The target is a bacterial type I restriction modification DNA specificity domain protein.

Target sequence: MERCKISKKITYIDIHSSRLESDILPLLKNEVFHVTSVENLCQILKDGKVISNADKKFKYSYSQSENSYGRKRGYICLFDLRNKEEDIIYDTLDKYYFLHPTQFQNKVVYLILKKELYCNLIENGAARTEVGYREVYIPYTEVWCPDEILLENIKKIIITRIYQ

Starting minibinder: GEIQRAIQEVLRLADQIWDRIGRFSPERAAQAKAVLRRHRKGYYEYYGRLYDLRQRAAAGEDAAEEIRRLKRAYLEELREIIRELREILAQ

A model of the two together, with the target as the first chain:
């Protein structure tokens, strides 16, 4: 029953690597989402939830850095593209290469949150205030969920296959 | 191939940049961000041009030399980016 409901949320998209930004960004605009690998998605579906990687049970999907705000605190990293100017979005993409095909072995998964979770998120400004000057750079689109995210709170799953 | 290895080296250096950029001077930080933006834009330009040339070749045009020139030029660009990132990290 629950797997049937989740399969209705899944969209498969094939995109050429040169068009990844232009084809994916319209689907992500005005959304809050988690970016992960197909390997991690399989585990998320088995668990029924997204959990933080605080104990390092999962491979990092798009960065090797241990200095990220969320990783240090065991939070789930999310990107918030609601009401963001293009320059802010591009600044994020300069750091987070989840639109770069080689980072994800040509497959990238986007988990789009339901709006009911928005009030539970740690805001970008709060994180930047907490992190002192001269710490790791935090792009303005980053937000975090301090708790697990149940699959019932994911409204759409986009599985992107990238070809060359 | 050589291009893929160079891209992986850029990504490795980029991780080091983003971990340390808060400690850079404003000028050094701006320099680093500009190099990384150039890399991202160059990547899409390369794959877009390569795709167009491959479509022309599939349509019967002789594009082999043009593809070789494109690959050489992109590899040179990647090597320049690597050198610039290493120089910034060494400061």
């Amino acid at each position: 029953m629950e797997r049937c409901k989740i399969s209705k949320k899944i969209t498969y998209i094939d995109i050429h690597s040169s068009r990844l930004e232009s084809d994916i960004l319209p689907l992500l605009k005005n959304e809050v989402f988690h970016v992960t690998s197909v390997e991690n998605l399989c585990q998320i579906l088995k668990d029924g939830k997204v959990i933080s990687n605080a104990d390092k049970k999962f491979k990092y999907s798009y960065s090797q850095s241990e200095n990220s705000y969320g990783r240090k605190r065991g939070y789930i990293c999310l990107f918030d593209l609601r009401n963001k100017e293009e320059d802010i979005i591009y600044d994020t993409l300069d750091k987070y290469y989840f639109l770069h095909p080689t980072q994800f072995q040509n497959k990238v998964v986007y988990l789009i949150l339901k709006k009911e979770l928005y009030c539970n998120l740690i805001e970008n400004g709060a994180a930047r205030t907490e992190v002192g000057y001269r710490e790791v750079y935090i792009p303005y689109t980053e937000v975090w969920c301090p708790d697990e995210i149940l699959l019932e709170n994911i409204k759409k799953i986009i599985i992107t296959r990238i070809y060359q | 191939g050589e291009i893929q290895r160079a891209i992986q080296e850029v990504l490795r250096l980029a991780d080091q940049i983003w971990d340390r950029i808060g400690r850079f001077s404003p000028e050094r930080a701006a320099q680093a961000k500009a190099v990384l933006r150039r890399h991202r834009k160059g990547y899409y330009e390369y794959y877009g041009r390569l795709y167009d040339l491959r479509q022309r070749a599939a349509a019967g045009e002789d594009a082999a030399e043009e593809i070789r020139r494109l690959k050489r030029a992109y590899l040179e660009e990647l090597r320049e980016i690597i050198r610039e990132l290493r120089e910034i990290l060494a400061q």

All structures here are computed, and each effect rests on a model's assessment of the interface, not on measurement.

True or false: relative to the starting design, D15E/K33R/Y51H is predicted to favor binding.

Prediction: True, and this becomes the working design. On the binder's first helix, the longer Glu15 reaches target Ser65. On the second, Arg33 keeps lysine's contact with target Tyr137 and adds a salt bridge to Asp91, while His51 adds a hydrogen bond to target His16. The new polar pairings plausibly help, though their effects cannot be separated.

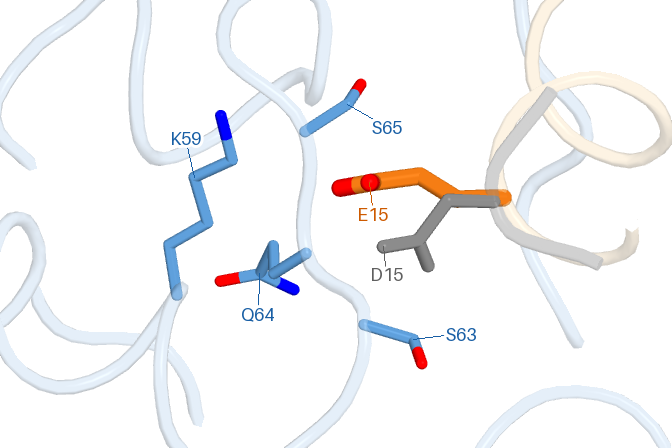
D15E near target Ser63, Gln64 and Ser65, with the old side chain gray, the new one orange and target residues blue. These views use one predicted model apiece and draw its polar contacts as dashes; some don't hold up in repeat predictions, and the text doesn't count them.

With L11K/Y43F/Y44A, would the working design be expected to hold the target more firmly?

Prediction: No, less firmly. Binder Lys11 keeps target Tyr97 but loses Gln103, and Phe43 keeps target Pro101 but loses His100. Alanine is too short to retain Tyr44's packing against target Ser18 and Glu21 or its hydrogen bond to Glu21. All three mutations thin the interface, which probably explains the decline.

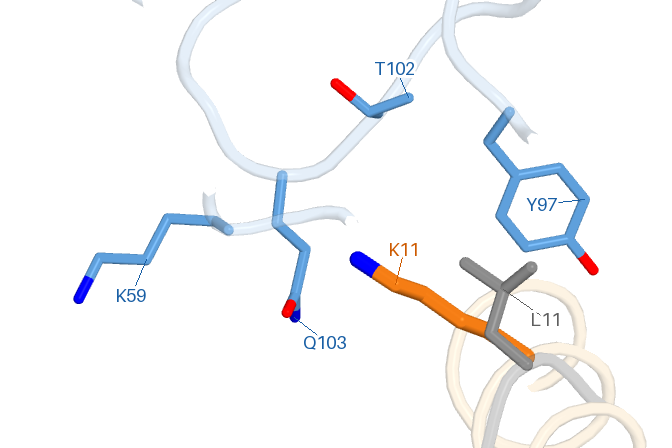
L11K near target Tyr97, Thr102 and Gln103.

What would you expect W18L/R33F/R40K to do to binding strength?

Prediction: Probably weaken it greatly. The model cannot place this variant reliably, so only the old contacts offer clues. Binder Trp18 lay against target Asp94, Lys95 and Tyr137, and Arg40 formed salt bridges with target Glu21 and Asp94. Leucine offers less surface, lysine lacks arginine's broad charged tip, and Phe33 cannot pair with target Asp91.

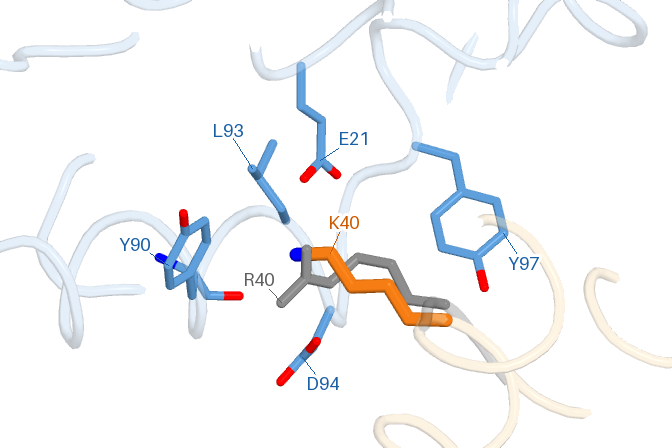
R40K laid onto the earlier pose, near target Glu21, Tyr90, Leu93 and Asp94.

Is D19M/I21N/R54Q worth synthesizing for its predicted binding?

Prediction: No, it probably binds worse. Binder Met19 gives up aspartate's hydrogen bond to target Ser65 and only grazes Val136. Polar Asn21 loses isoleucine's packing on target Tyr137. Binder Arg54 hardly touched the target, so the first two losses seem likelier causes.

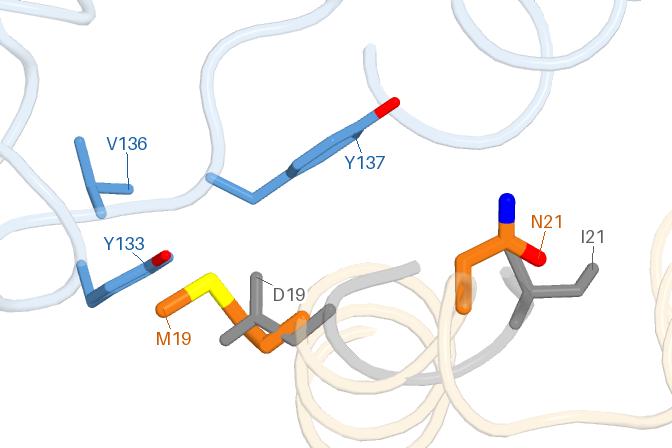
D19M/I21N near target Tyr133, Val136 and Tyr137, with the old binder laid onto the new pose.

What happens to modelled affinity when R33H/Y43F/Y44L is introduced?

Prediction: Affinity falls sharply. Binder His33 still meets target Tyr137 but loses the Asp91 salt bridge, which binder Arg37 picks up. Phe43 slips away from target His100 and Pro101. Leu44 preserves packing but has no hydroxyl to bond with target Glu21. These losses may add up.

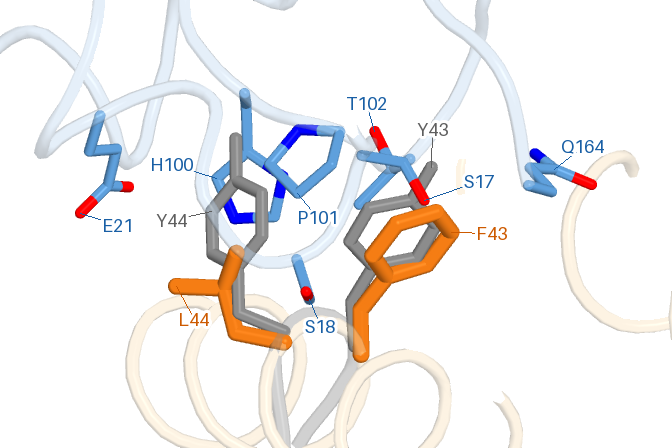
Y44L/Y43F near target Ser18, Glu21, His100 and Pro101.

Does W18Y/D19E represent a predicted improvement?

Prediction: No, binding is about the same, and the working design stays. Binder Tyr18 retains target Lys95 and Tyr137, including a backbone hydrogen bond to the latter, but loses Asp94. Glu19 keeps the bond to target Ser65 and also reaches Asn67 and Val136, perhaps offsetting the smaller ring.

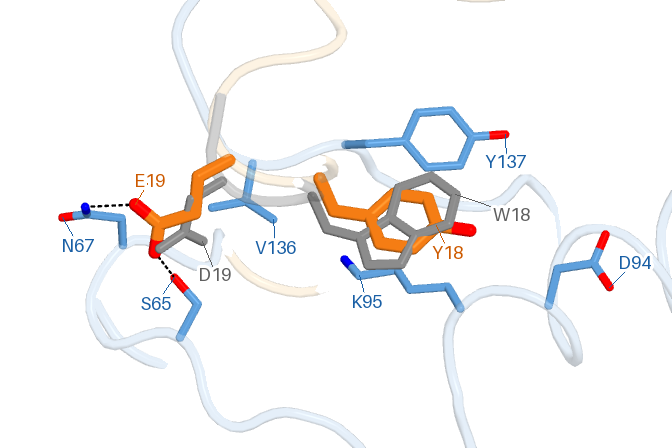
W18Y/D19E near target Ser65, Asn67, Asp94, Lys95 and Tyr137.

True or false: L11Y/W18K/G48S would favor binding in the model.

Prediction: False; it would strongly disfavor it. Binder Tyr11 keeps leucine's partners, and Ser48, like glycine, only brushes target Ser18. Lys18 holds target Lys95 but loses Asp94 and Tyr137, and the whole binder shifts. Removing the aromatic ring at position 18 is the likeliest cause.

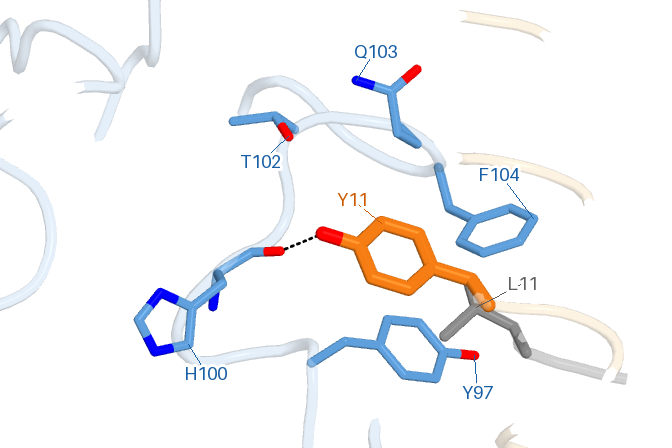
L11Y near target Tyr97, His100 and Gln103.

Would L36R/H39L/R40Y be expected to give a firmer hold?

Prediction: No, a far weaker one, with no dependable bound structure. Tyrosine cannot reproduce binder Arg40's salt bridges. The variant also replaces His39, which rested on target Tyr97, and puts a long, charged side chain where Leu36 skimmed target Asp94 and Tyr97. Any of these could contribute.

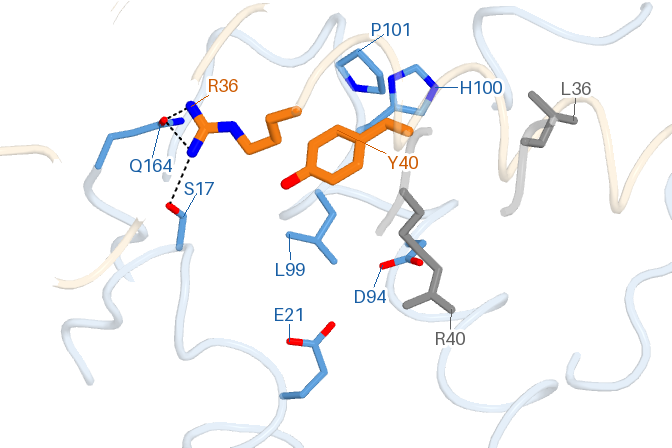
R40Y/L36R near target Glu21, Asp94 and His100.

What, if anything, should E15S/Y43H/Y47R do to predicted binding?

Prediction: Probably little, so it is not kept. Binder His43 adds a hydrogen bond to target His100, and Arg47 bonds to target Gln164 while packing on Ser17 and Ser18. However, the short Ser15 loses contact, and binder Tyr44 loses its bond to target Glu21. Gains and losses appear to cancel.

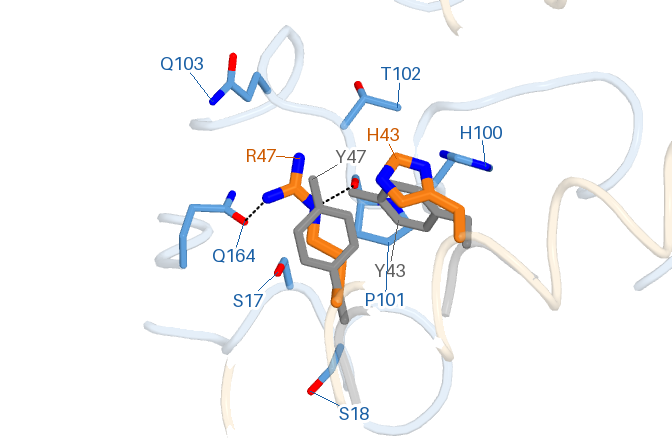
Y47R/Y43H near target Ser17, Ser18, His100 and Gln164.

If the goal is tighter predicted binding, is L36R/R40K/Y47H worth making?

Prediction: No, it probably binds much worse. No trustworthy pose emerges to show how His47 replaces tyrosine against target Ser18 and Gln164. Both variants containing R40K fare badly, suggesting that positive charge alone cannot replace binder Arg40, although L36R is also a repeat suspect.

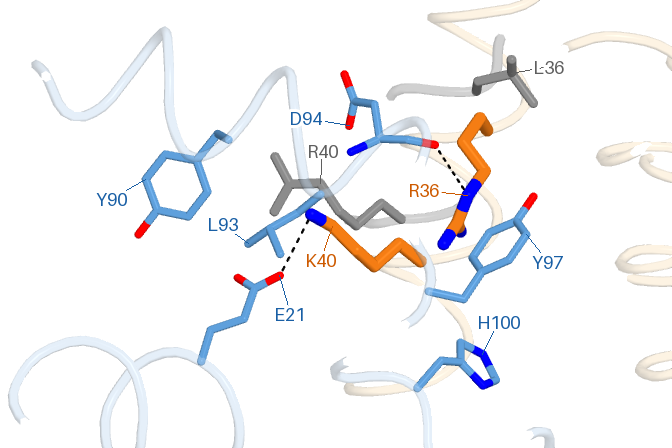
R40K/L36R near target Glu21, Tyr90, Asp94 and Tyr97.

How does computed affinity respond to Q4A/Y47T?

Prediction: Affinity rises, and both mutations join the working design. Binder Thr47 keeps contact with target Ser18, adds packing on Ser17, and hydrogen-bonds to Ser17 and Gln164. A compact hydroxyl side chain seems to suit this polar patch. Ala4 merely drops a faint contact with target Thr102, making threonine the likelier contributor.

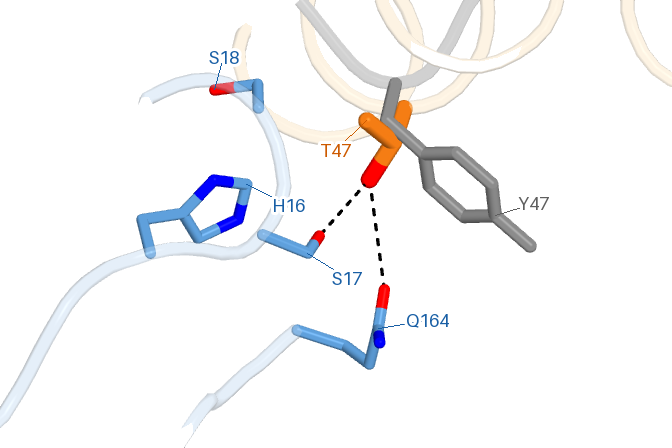
Y47T near target Ser17, Ser18 and Gln164.

Is Q8A/E15D an improvement in modelled binding?

Prediction: No, it is neither better nor worse, and is set aside. Binder Ala8 loses a marginal contact with target Thr102. Asp15 trades packing on target Ser65 for hydrogen bonds to Ser63 and the Gln64 backbone. Either acid seems acceptable here, hinting that the first step's gain came from positions 33 or 51.

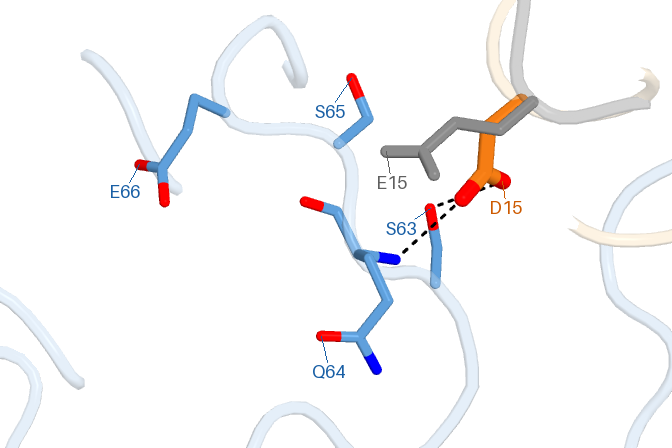
E15D near target Ser63, Gln64 and Ser65.

True or false: L11Y/Y43M/R54Q is expected to favor binding.

Prediction: True, and all three mutations carry forward. Binder Tyr11 stays on target Tyr97 and adds a hydrogen bond to His100. Flexible Met43 lies along target His100, Pro101 and now Thr102, while binder Thr47 gains Pro101. Gln54 makes no lasting contact. A closer fit to this target loop may outweigh small losses elsewhere. L11Y and R54Q both appeared in poorer variants, so a combination's result need not apply to each member.

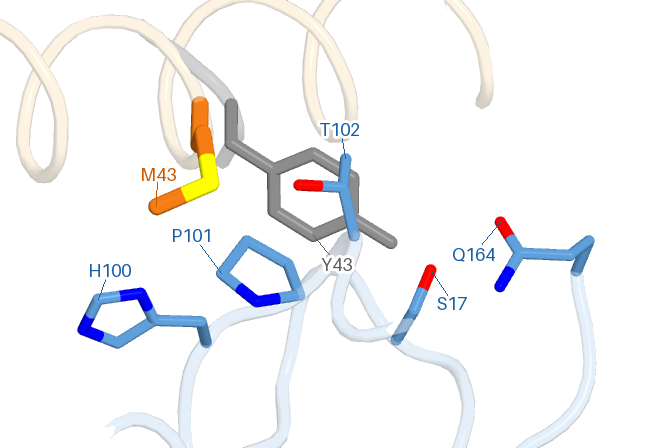
Y43M near target His100, Pro101 and Thr102.

Given W18Y/M43L, would the modelled binder hold on more firmly?

Prediction: No, far less firmly, and its placement becomes uncertain. Tyrosine at binder position 18 was tolerated earlier, so branched Leu43 may fit the target's His100 loop poorly. Yet that earlier variant also had Glu19 and a different background, so W18Y cannot be cleared.

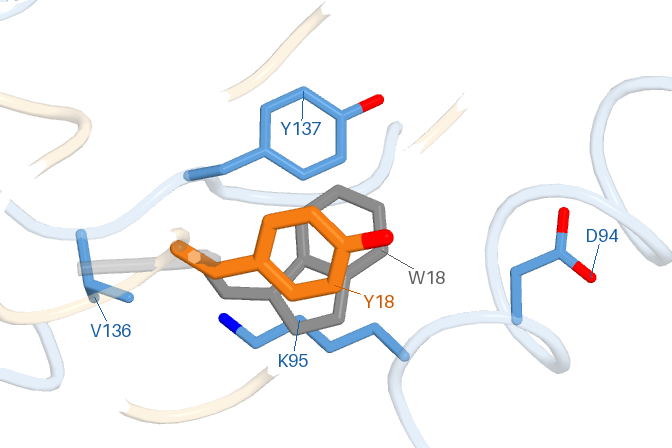
W18Y laid onto the earlier pose, near target Asp94, Lys95 and Tyr137.

What effect on binding would you expect from Y11M/R40V/M43N?

Prediction: Probably a large weakening. Binder Met11 cannot keep the hydrogen bond to target His100. Val40 touches target Tyr97 but forfeits both of arginine's salt bridges, and the shorter Asn43 scarcely reaches target Pro101. Losses at all three sites probably contribute.

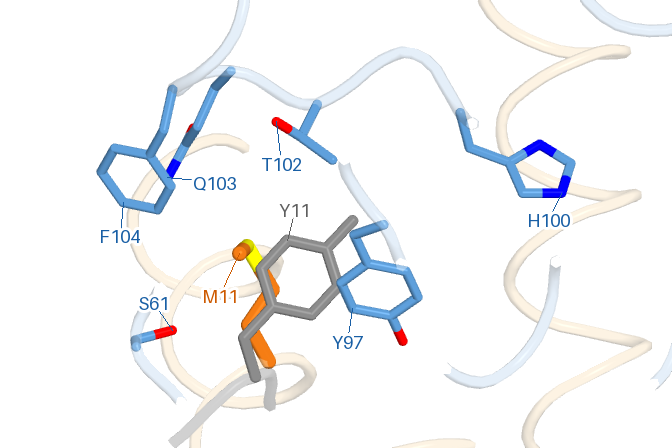
Y11M near target Tyr97, His100 and Thr102.

Does Y11H/R37N merit synthesis on its expected binding?

Prediction: No, it probably binds much worse. Binder His11 still packs on target Tyr97 but loses the His100 bond. Asn37 replaces a salt bridge to target Asp94 with a neutral hydrogen bond. Binder contacts with target Thr102 and Phe104 also vanish, suggesting that tyrosine's reach, arginine's charge or both matter.

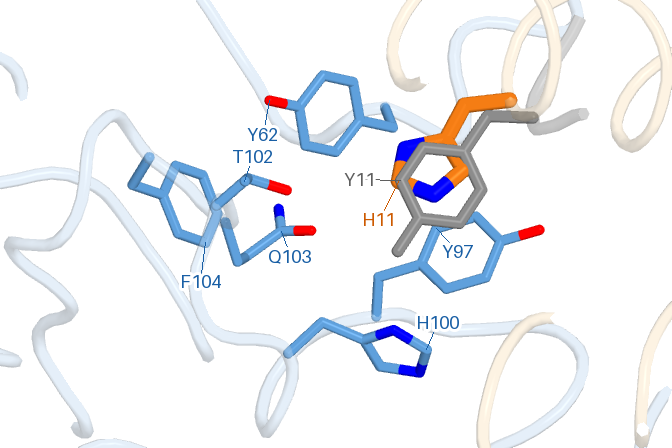
Y11H near target Tyr97, His100, Thr102 and Phe104.

The best design carries Q4A/L11Y/D15E/K33R/Y43M/Y47T/Y51H/R54Q. It is predicted to bind far better than the start, with a confidently modelled interface.

Final sequence: GEIARAIQEVYRLAEQIWDRIGRFSPERAAQARAVLRRHRKGMYEYTGRLHDLQQRAAAGEDAAEEIRRLKRAYLEELREIIRELREILAQ

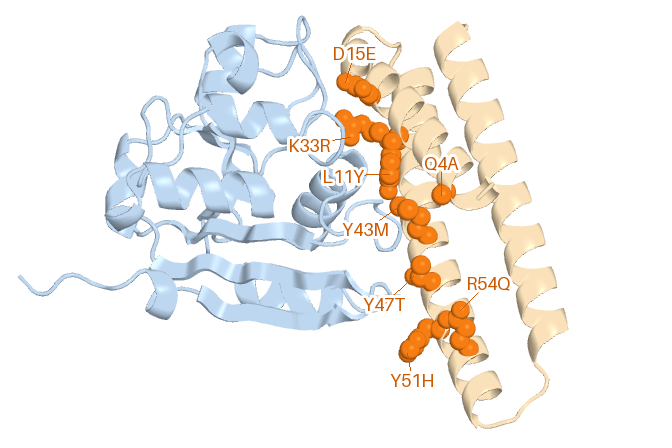
The final complex, with the target pale blue, the binder pale orange and side chains that differ from the start as orange spheres.

The predictions favor arginines at binder positions 33, 37 and 40, facing the target's acidic Asp91, Asp94 and Glu21. They favor a large aromatic at 18 and hydrophobic Ile21 against target Tyr137, with an acid at 19 bonding to Ser65. Around the target's His100 loop, they favor Tyr11 and Met43. Near target His16, Ser17 and Ser18, they favor Tyr44, compact Thr47 and hydrogen-bonding His51.

They argue against replacing Arg40, removing the ring at 18 or 44, and introducing arginine at 36. Each of these changes was tried only alongside others, so its individual cost remains an inference.